Mutational analysis of a nanobody designed against an XRE family regulator

The surface covered by this nanobody consists of the end of a helix, the loop that follows it and neighbouring residues of an XRE family transcriptional regulator from the Bacillus cereus group. All structures and outcomes described here are computed predictions rather than measured results. Residues are numbered sequentially along each chain, not by an antibody scheme.

Target sequence: MAKLNTQRAKQIRLQLGYSQEEVAKHLECTKGSYCQMELGYRQPSLEKLGRLSKLYKVSTDELLEIS

Starting nanobody: EVQLLESGGGLVQAGDSLRLSCAASGRTFSMMAMGWFRQAPGKEREFVAAITAVKGRTYYADSVKGRFTISRDNAKNTVYLQMNSLKPEDTAIYYCAALNYVEPIPGGYEIEVDYWGQGTQVTVSS

A model of the two together, with the target as the first chain:
């Protein structure tokens, strides 16, 4: 089962210097919604995952955790 | 696979200024958070300053705030540390680092280093 790799997503965001609010704006969702994705309480839609991959300039494979 | 080469260290007098440079090679520099650390004789390596990749946010240890400035030049794959009003306490080996992340937390920063440079000696005499 694939889900957002929350540790990797947070690491990339911090490495690039984005706030959660800035990422949420790019994903066209609320800051709270992105915060919950990064904490693992919510999964991004396929569209939001694609937007995150574009913003962070990494493949979706790098953003996903397969268990 | 990332190589970091520091330069600009030397012997200076208290109150002087010095600029350190760190040239990076290998992976895309423009996507890497970068930092400076230092290690004085007999002490643990300590954080000095960091700069994030895209947004260019800067973070500083309390001991250097207002005196040191970190900056980056993505065209030259180089990060700088401008050190003003140097004190004997600033004497240390200064290491450039490529960071997996840097995050402000209560009382400091949580930092994970990916690659270390070789270090450059800075000596500040009174």
């Amino acid at each position: 089962m694939a889900k957002l790799n929350t540790q990797r997503a947070k690491q990339i965001r911090l490495q690039l210097g984005y706030s959660q609010e800035e990422v949420a704006k790019h994903l066209e969702c609320t800051k709270g919604s992105y915060c919950q994705m990064e904490l693992g309480y919510r999964q991004p839609s396929l569209e939001k995952l694609g937007r995150l991959s574009k913003l962070y300039k990494v493949s979706t494979d790098e953003l996903l955790e397969i268990s | 696979e990332v190589q970091l080469l520091e330069s600009g260290g030397g012997l200076v007098q208290a109150g002087d200024s010095l600029r350190l440079s760190c040239a990076a090679s290998g992976r895309t520099f423009s996507m890497m958070a970068m930092g400076w650390f230092r290690q004085a004789p007999g002490k643990e390596r300590e954080f000095v300053a960091a700069i994030t990749a895209v947004k260019g946010r800067t973070y500083y240890a309390d001991s250097v705030k207002g005196r040191f400035t970190i900056s980056r030049d993505n065209a030259k794959n180089t990060v700088y540390l401008q050190m003003n009003s140097l004190k004997p306490e600033d004497t240390a080996i200064y290491y450039c680092a490529a960071l997996n992340y840097v995050e402000p937390i209560p009382g400091g920063y949580e930092i994970e280093v990916d690659y270390w440079g070789q270090g450059t000696q800075v000596t500040v005499s009174s």

In the starting model, CDR1 lies against target Q15, L16 and K57, CDR2 follows target Q15 to Y18 and reaches E22, and CDR3 covers target K10 to Q15. Each trial mutates the parent, meaning the best design so far.

Trial 1 combines L99R and Y101L in CDR3, where the backbone of L99 hydrogen bonds to target Q15 and Y101 rests on target Q11 and L14. The modelled interface improves, and both mutations are kept. L101 contacts target Q11 and Q15, while binder A33 gains a backbone bond to Q15. R99 retains its bond but approaches the like charge of target R8, so a better fit of the smaller leucine is the more plausible source of the gain.

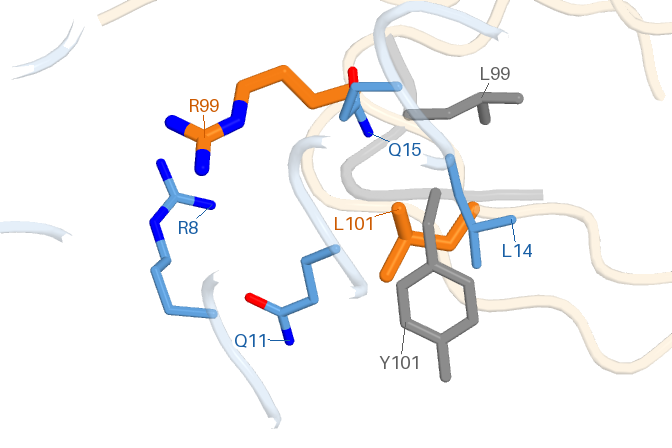
Y101L and L99R beside target R8, Q11, L14 and Q15, with old side chains gray, new ones orange and target residues blue. Only one of the repeated predictions is pictured each time, with dashes for its possible hydrogen bonds; the text counts only contacts that most of the models share.

Trial 2 pairs K55V with the reversion L101Y. In CDR2, K55 lies along target L16, G17 and Y18 and forms a salt bridge with E22, while L101 touches target Q11 and Q15. The calculation disfavors the pair. Valine keeps the backbone bond to target L16 but cannot pair with E22, and binder A33 and N100 lose their bonds to target Q15. Either loss could contribute.

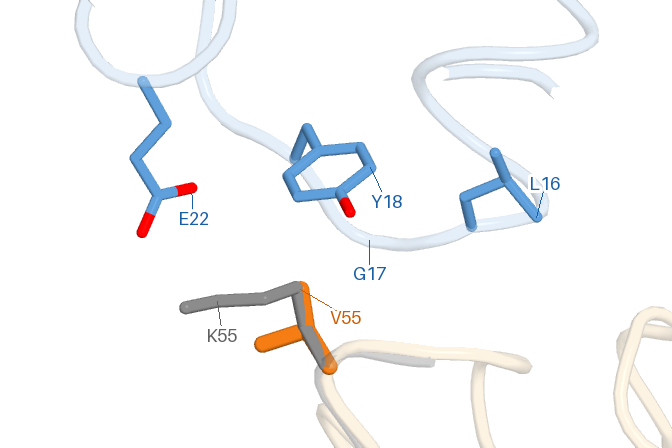
K55V beside target L16, G17, Y18 and E22.

Trial 3 introduces M31Y, T52M and K55A. M31 contacts target L16 and K57, T52 sits against target G17, and K55 pairs with target E22. The combination is predicted to be severely damaging. No reliable binding arrangement emerges, so the missing charge and crowding by larger side chains are only candidate explanations.

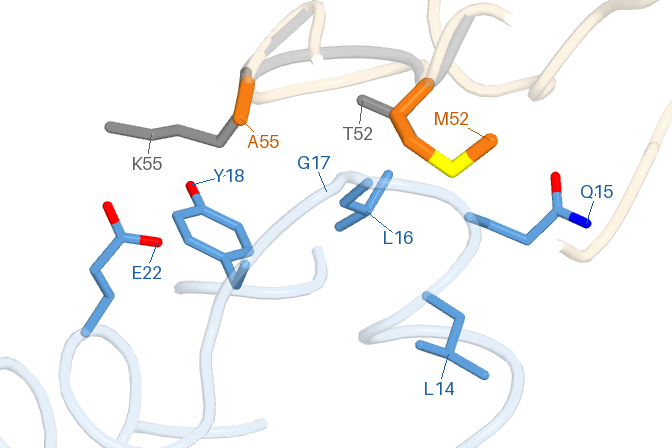
K55A and T52M, laid onto the parent's pose, with target L14 to Y18 and E22.

Trial 4 makes M31R, M32D and V54W. M31 and V54 both touch target L16, M31 also reaches target K57, and M32 only grazes target Q15. The modelled interface improves greatly, and this variant becomes the parent. R31 hydrogen bonds to the backbone of target Y56. W54 forms a backbone bond with target L16 and spreads across L16, Y18, Y56 and K57, although binder R99 loses its bond to target Q15. The new polar contact and the broader packing may both help, but the three mutations are not separated.

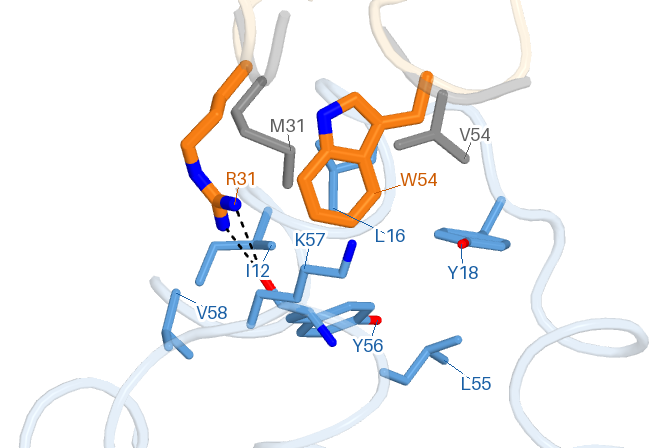
V54W and M31R with target L16, Y18, Y56, K57 and their neighbours.

In trial 5, D32L replaces a residue at the margin of target Q15, and W54V removes the ring covering target L16, Y18, Y56 and K57. The prediction is essentially unchanged, and the parent is retained. V54 contacts only target L16, and binder R31 gains a backbone bond to target Q15 as A33 loses one. The broad tryptophan contact thus seems dispensable, unless L32 compensates, which points tentatively to R31 as the source of the preceding gain.

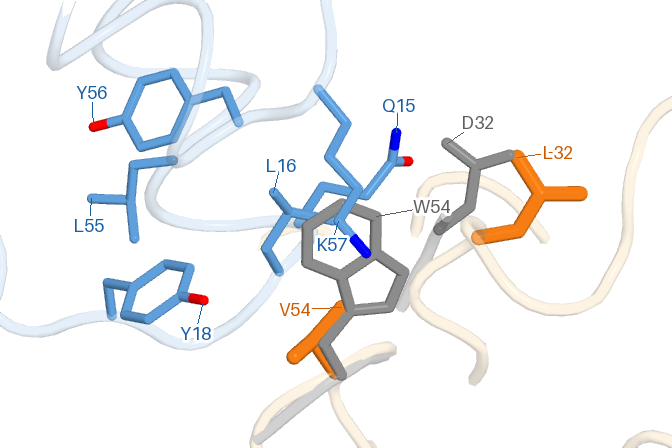
W54V and D32L with target Q15, L16, Y18 and L55 to K57.

Trial 6 removes two positive charges through K55Y and R99N, the first paired with target E22 and the second close to target R8. The variant is strongly disfavored by the calculation and cannot be placed with confidence. Any relief of repulsion near R8 is apparently outweighed, perhaps by loss of the salt bridge.

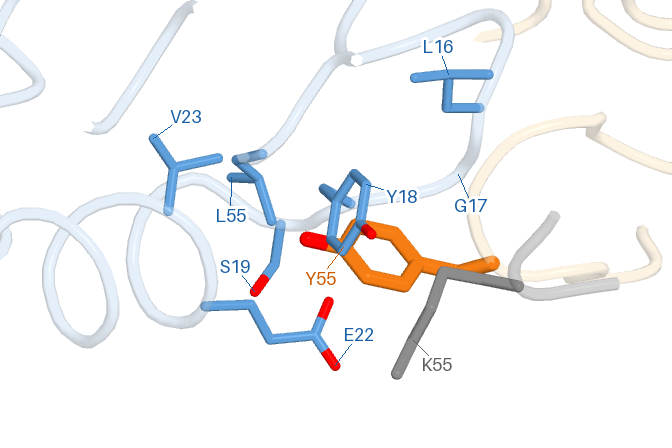
K55Y, laid onto the parent's pose, near target L16 to S19 and E22.

Trial 7 alters CDR3 with N100K and E103Y. N100 scarcely meets target Q15, whereas E103 forms a salt bridge with target K10 and leans on L14. The modelled interface deteriorates sharply, leaving no dependable contacts to inspect. Removing an acid and adding a base probably suits this positively charged stretch of helix poorly.

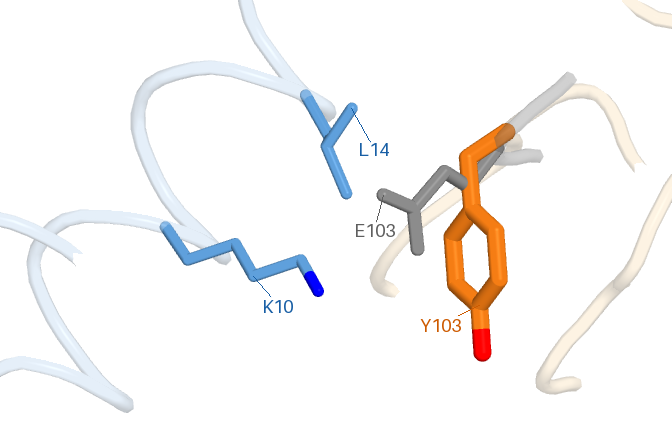
E103Y, laid onto the parent's pose, with target K10 and L14.

Trial 8 combines W54I and L101F, changing the tryptophan on the patch around target L16 and Y56 and the leucine that now touches target Q11, L14 and Q15. The pair is predicted to be highly damaging. I54 retains only target L16, and F101 contacts target Q11 and Q15 but not L14. Because valine at 54 is tolerated in trial 5, suspicion falls more on the rigid ring at 101, although these contacts hardly explain so large an effect.

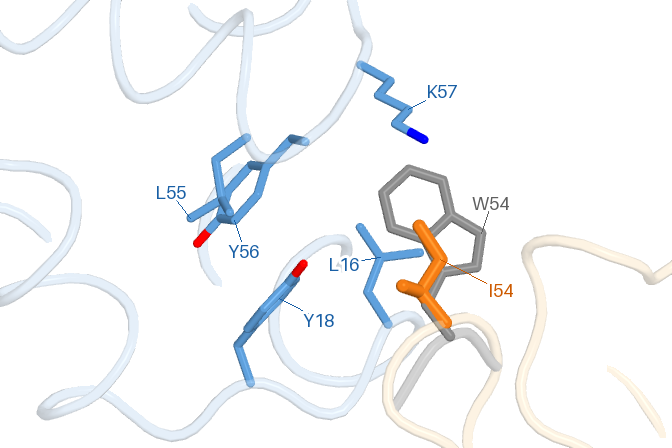
W54I with target L16, Y18 and L55 to K57.

Trial 9 makes W54Y and R57F in CDR2. W54 covers the same patch, while R57 hydrogen bonds to the backbone of target G17 and pairs with E22. The calculation strongly disfavors the variant and finds no convincing placement for it. Phenylalanine can make neither of the arginine's polar interactions, a likely cause, though the tyrosine may contribute.

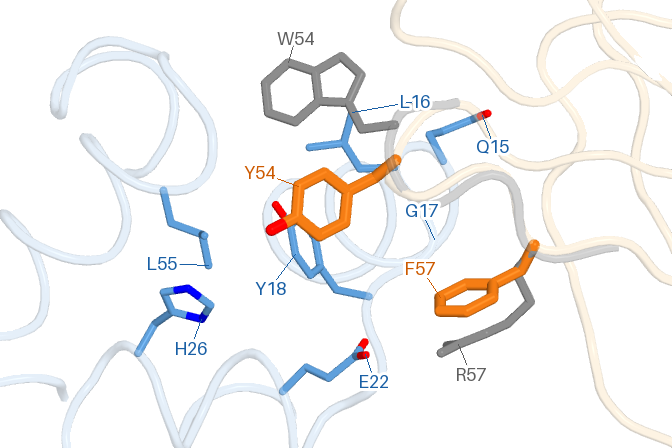
W54Y and R57F, laid onto the parent's pose, near target Q15 to Y18 and E22.

Trial 10 introduces R31Y, D32N and W54Y. R31 bonds to the backbone of target Y56, W54 lies against that residue and its neighbours, and D32 grazes target Q15. Here the modelled interface deteriorates markedly. Y31 keeps the bond to target Y56 and adds contacts with Q15 and L16, but Y54 touches only target L16 and loses its backbone bond there. Binder A33 also loses its bond to target Q15. Poorer backbone pairing may matter more than the added contacts.

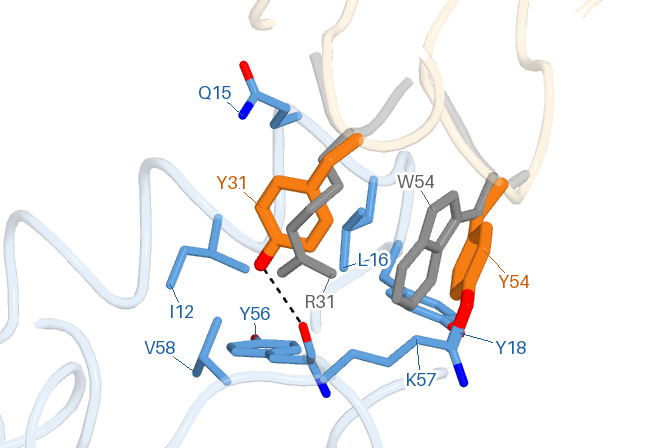
R31Y and W54Y near target Q15, L16, Y18, Y56 and K57.

In trial 11, T52S trims the side chain resting on target G17, and L101F enlarges the one on target Q11, L14 and Q15. Severe damage is predicted, and the binding geometry becomes uncertain. This second setback involving F101 supports a poor fit for the ring, although the lost threonine methyl group could also matter.

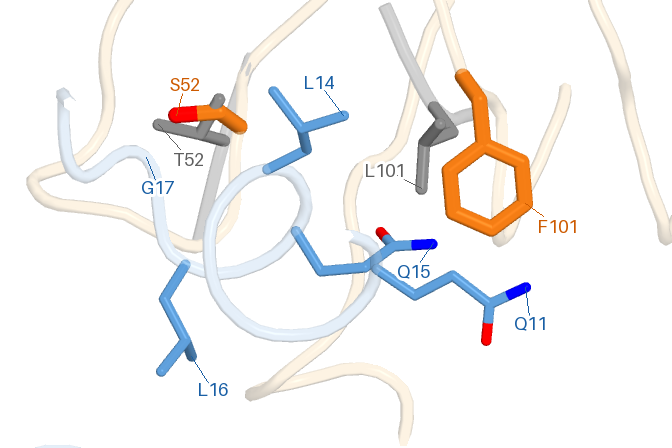
L101F and T52S, laid onto the parent's pose, with target Q11 and L14 to G17.

Trial 12 couples R57T with V102K. R57 engages target G17 and E22, while V102 only brushes target L14. The variant is heavily disfavored by the calculation, with no trustworthy model of the complex. Threonine is uncharged and probably too short to replace arginine, and the added lysine may be unwelcome near the basic helix.

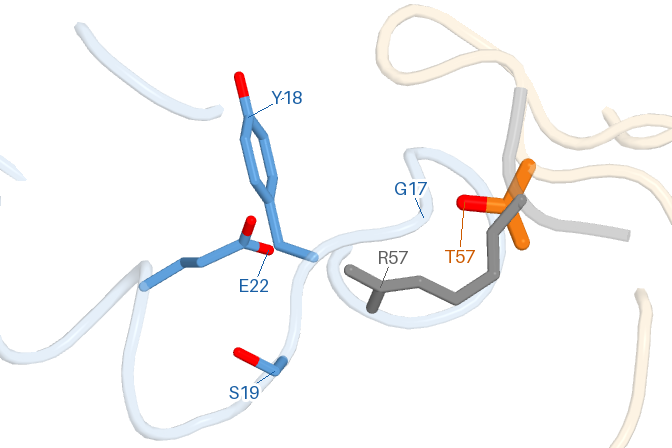
R57T with target G17, Y18, S19 and E22.

Trial 13 applies K55I and E103Q to the residues that pair with target E22 and K10, respectively. The modelled interface deteriorates greatly, and no clear orientation is found. Glutamine nearly preserves the shape of glutamate, so the result is consistent with a need for charge, without showing which salt bridge matters more.

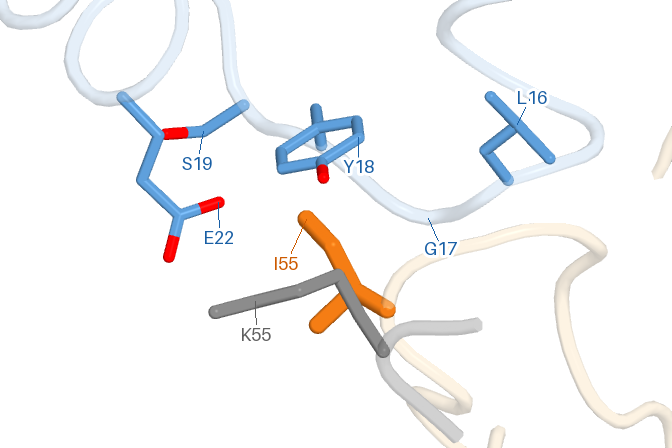
K55I, laid onto the parent's pose, with target L16 to S19 and E22.

Trial 14 makes the adjacent mutations A53F and W54V. Both parent residues contact target L16, and their backbones bond to those of target Q15 and L16, respectively. The change is predicted to be very damaging and yields no reliable complex. Since V54 is tolerated in trial 5, the likelier cause is a phenylalanine too bulky for a site where the backbones meet.

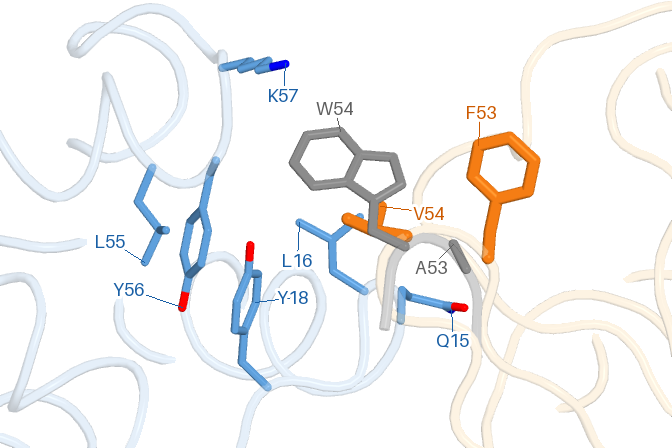
W54V and A53F, laid onto the parent's pose, with target Q15, L16, Y18 and L55 to K57.

Trial 15 introduces A53S, R57S and R99S. A53 adjoins target Q15 and L16, R57 holds target G17 and E22, and R99 lies near target R8. The calculation disfavors the set by a wide margin and leaves its placement unresolved. As in trials 9 and 12, loss of R57 is a plausible cause, though it is again accompanied by other changes.

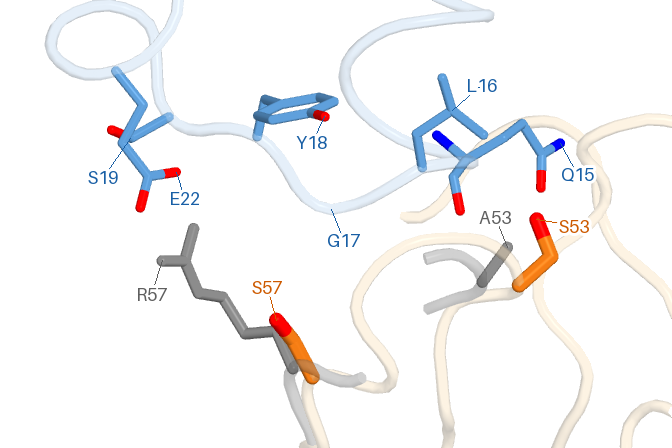
R57S and A53S, laid onto the parent's pose, with target Q15 to S19 and E22.

Trial 16 combines L101I and E112K in CDR3. L101 contacts target Q11, L14 and Q15, while E112 has no persistent partner on the target. The pair is predicted to be advantageous and is kept. I101 touches the same residues, and K112 only skims target Q11, so the contacts do not explain the gain. A subtler fit or a change within the loop is possible.

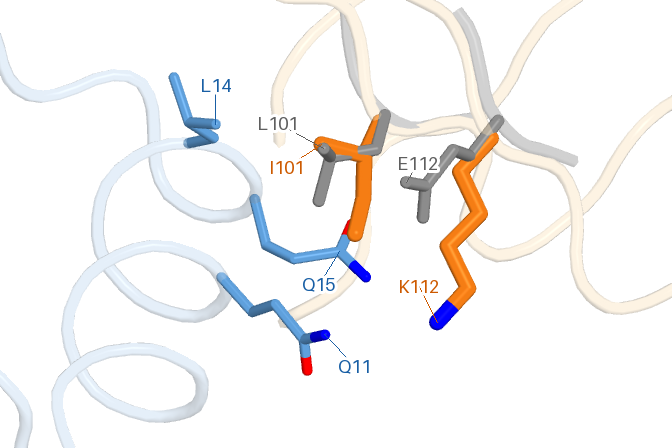
L101I and E112K with target Q11, L14 and Q15.

The variant from trial 16 is the best overall, carrying M31R, M32D, V54W, L99R, Y101I and E112K relative to the start. The calculation favors it strongly over the starting nanobody and models its interface with confidence.

Final nanobody: EVQLLESGGGLVQAGDSLRLSCAASGRTFSRDAMGWFRQAPGKEREFVAAITAWKGRTYYADSVKGRFTISRDNAKNTVYLQMNSLKPEDTAIYYCAARNIVEPIPGGYEIKVDYWGQGTQVTVSS

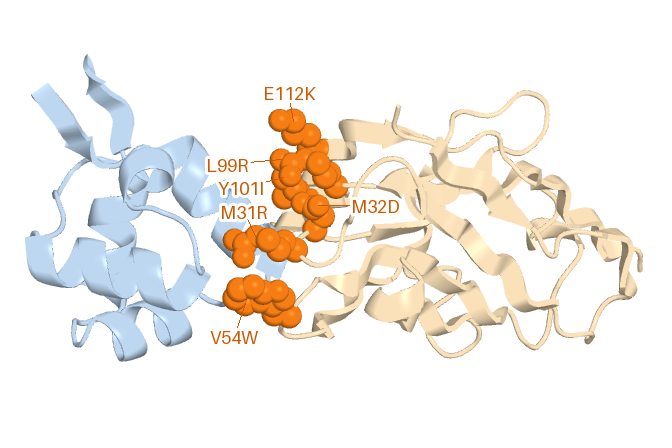
The final complex, with the target pale blue, the binder pale orange and side chains that differ from the start as orange spheres.

The predictions favor a binder whose CDR2 backbone pairs with target Q15 and L16, flanked by complementary charges: binder K55 and R57 for target E22, and binder E103 for target K10. They also favor keeping threonine at 52 and a small alanine at 53, with an arginine at 31 that reaches the backbone of target Y56 and a branched aliphatic residue at 101 against target Q11, L14 and Q15. Tryptophan at 54 gives the broadest packing, although valine can be tolerated there. The changes to avoid are removal of the salt-bridging charges, bulk at 53 and aromatic rings at 101, with tyrosine at 31 or 54 also suspect. Because every trial changes more than one residue, each of these preferences is inferred from combinations.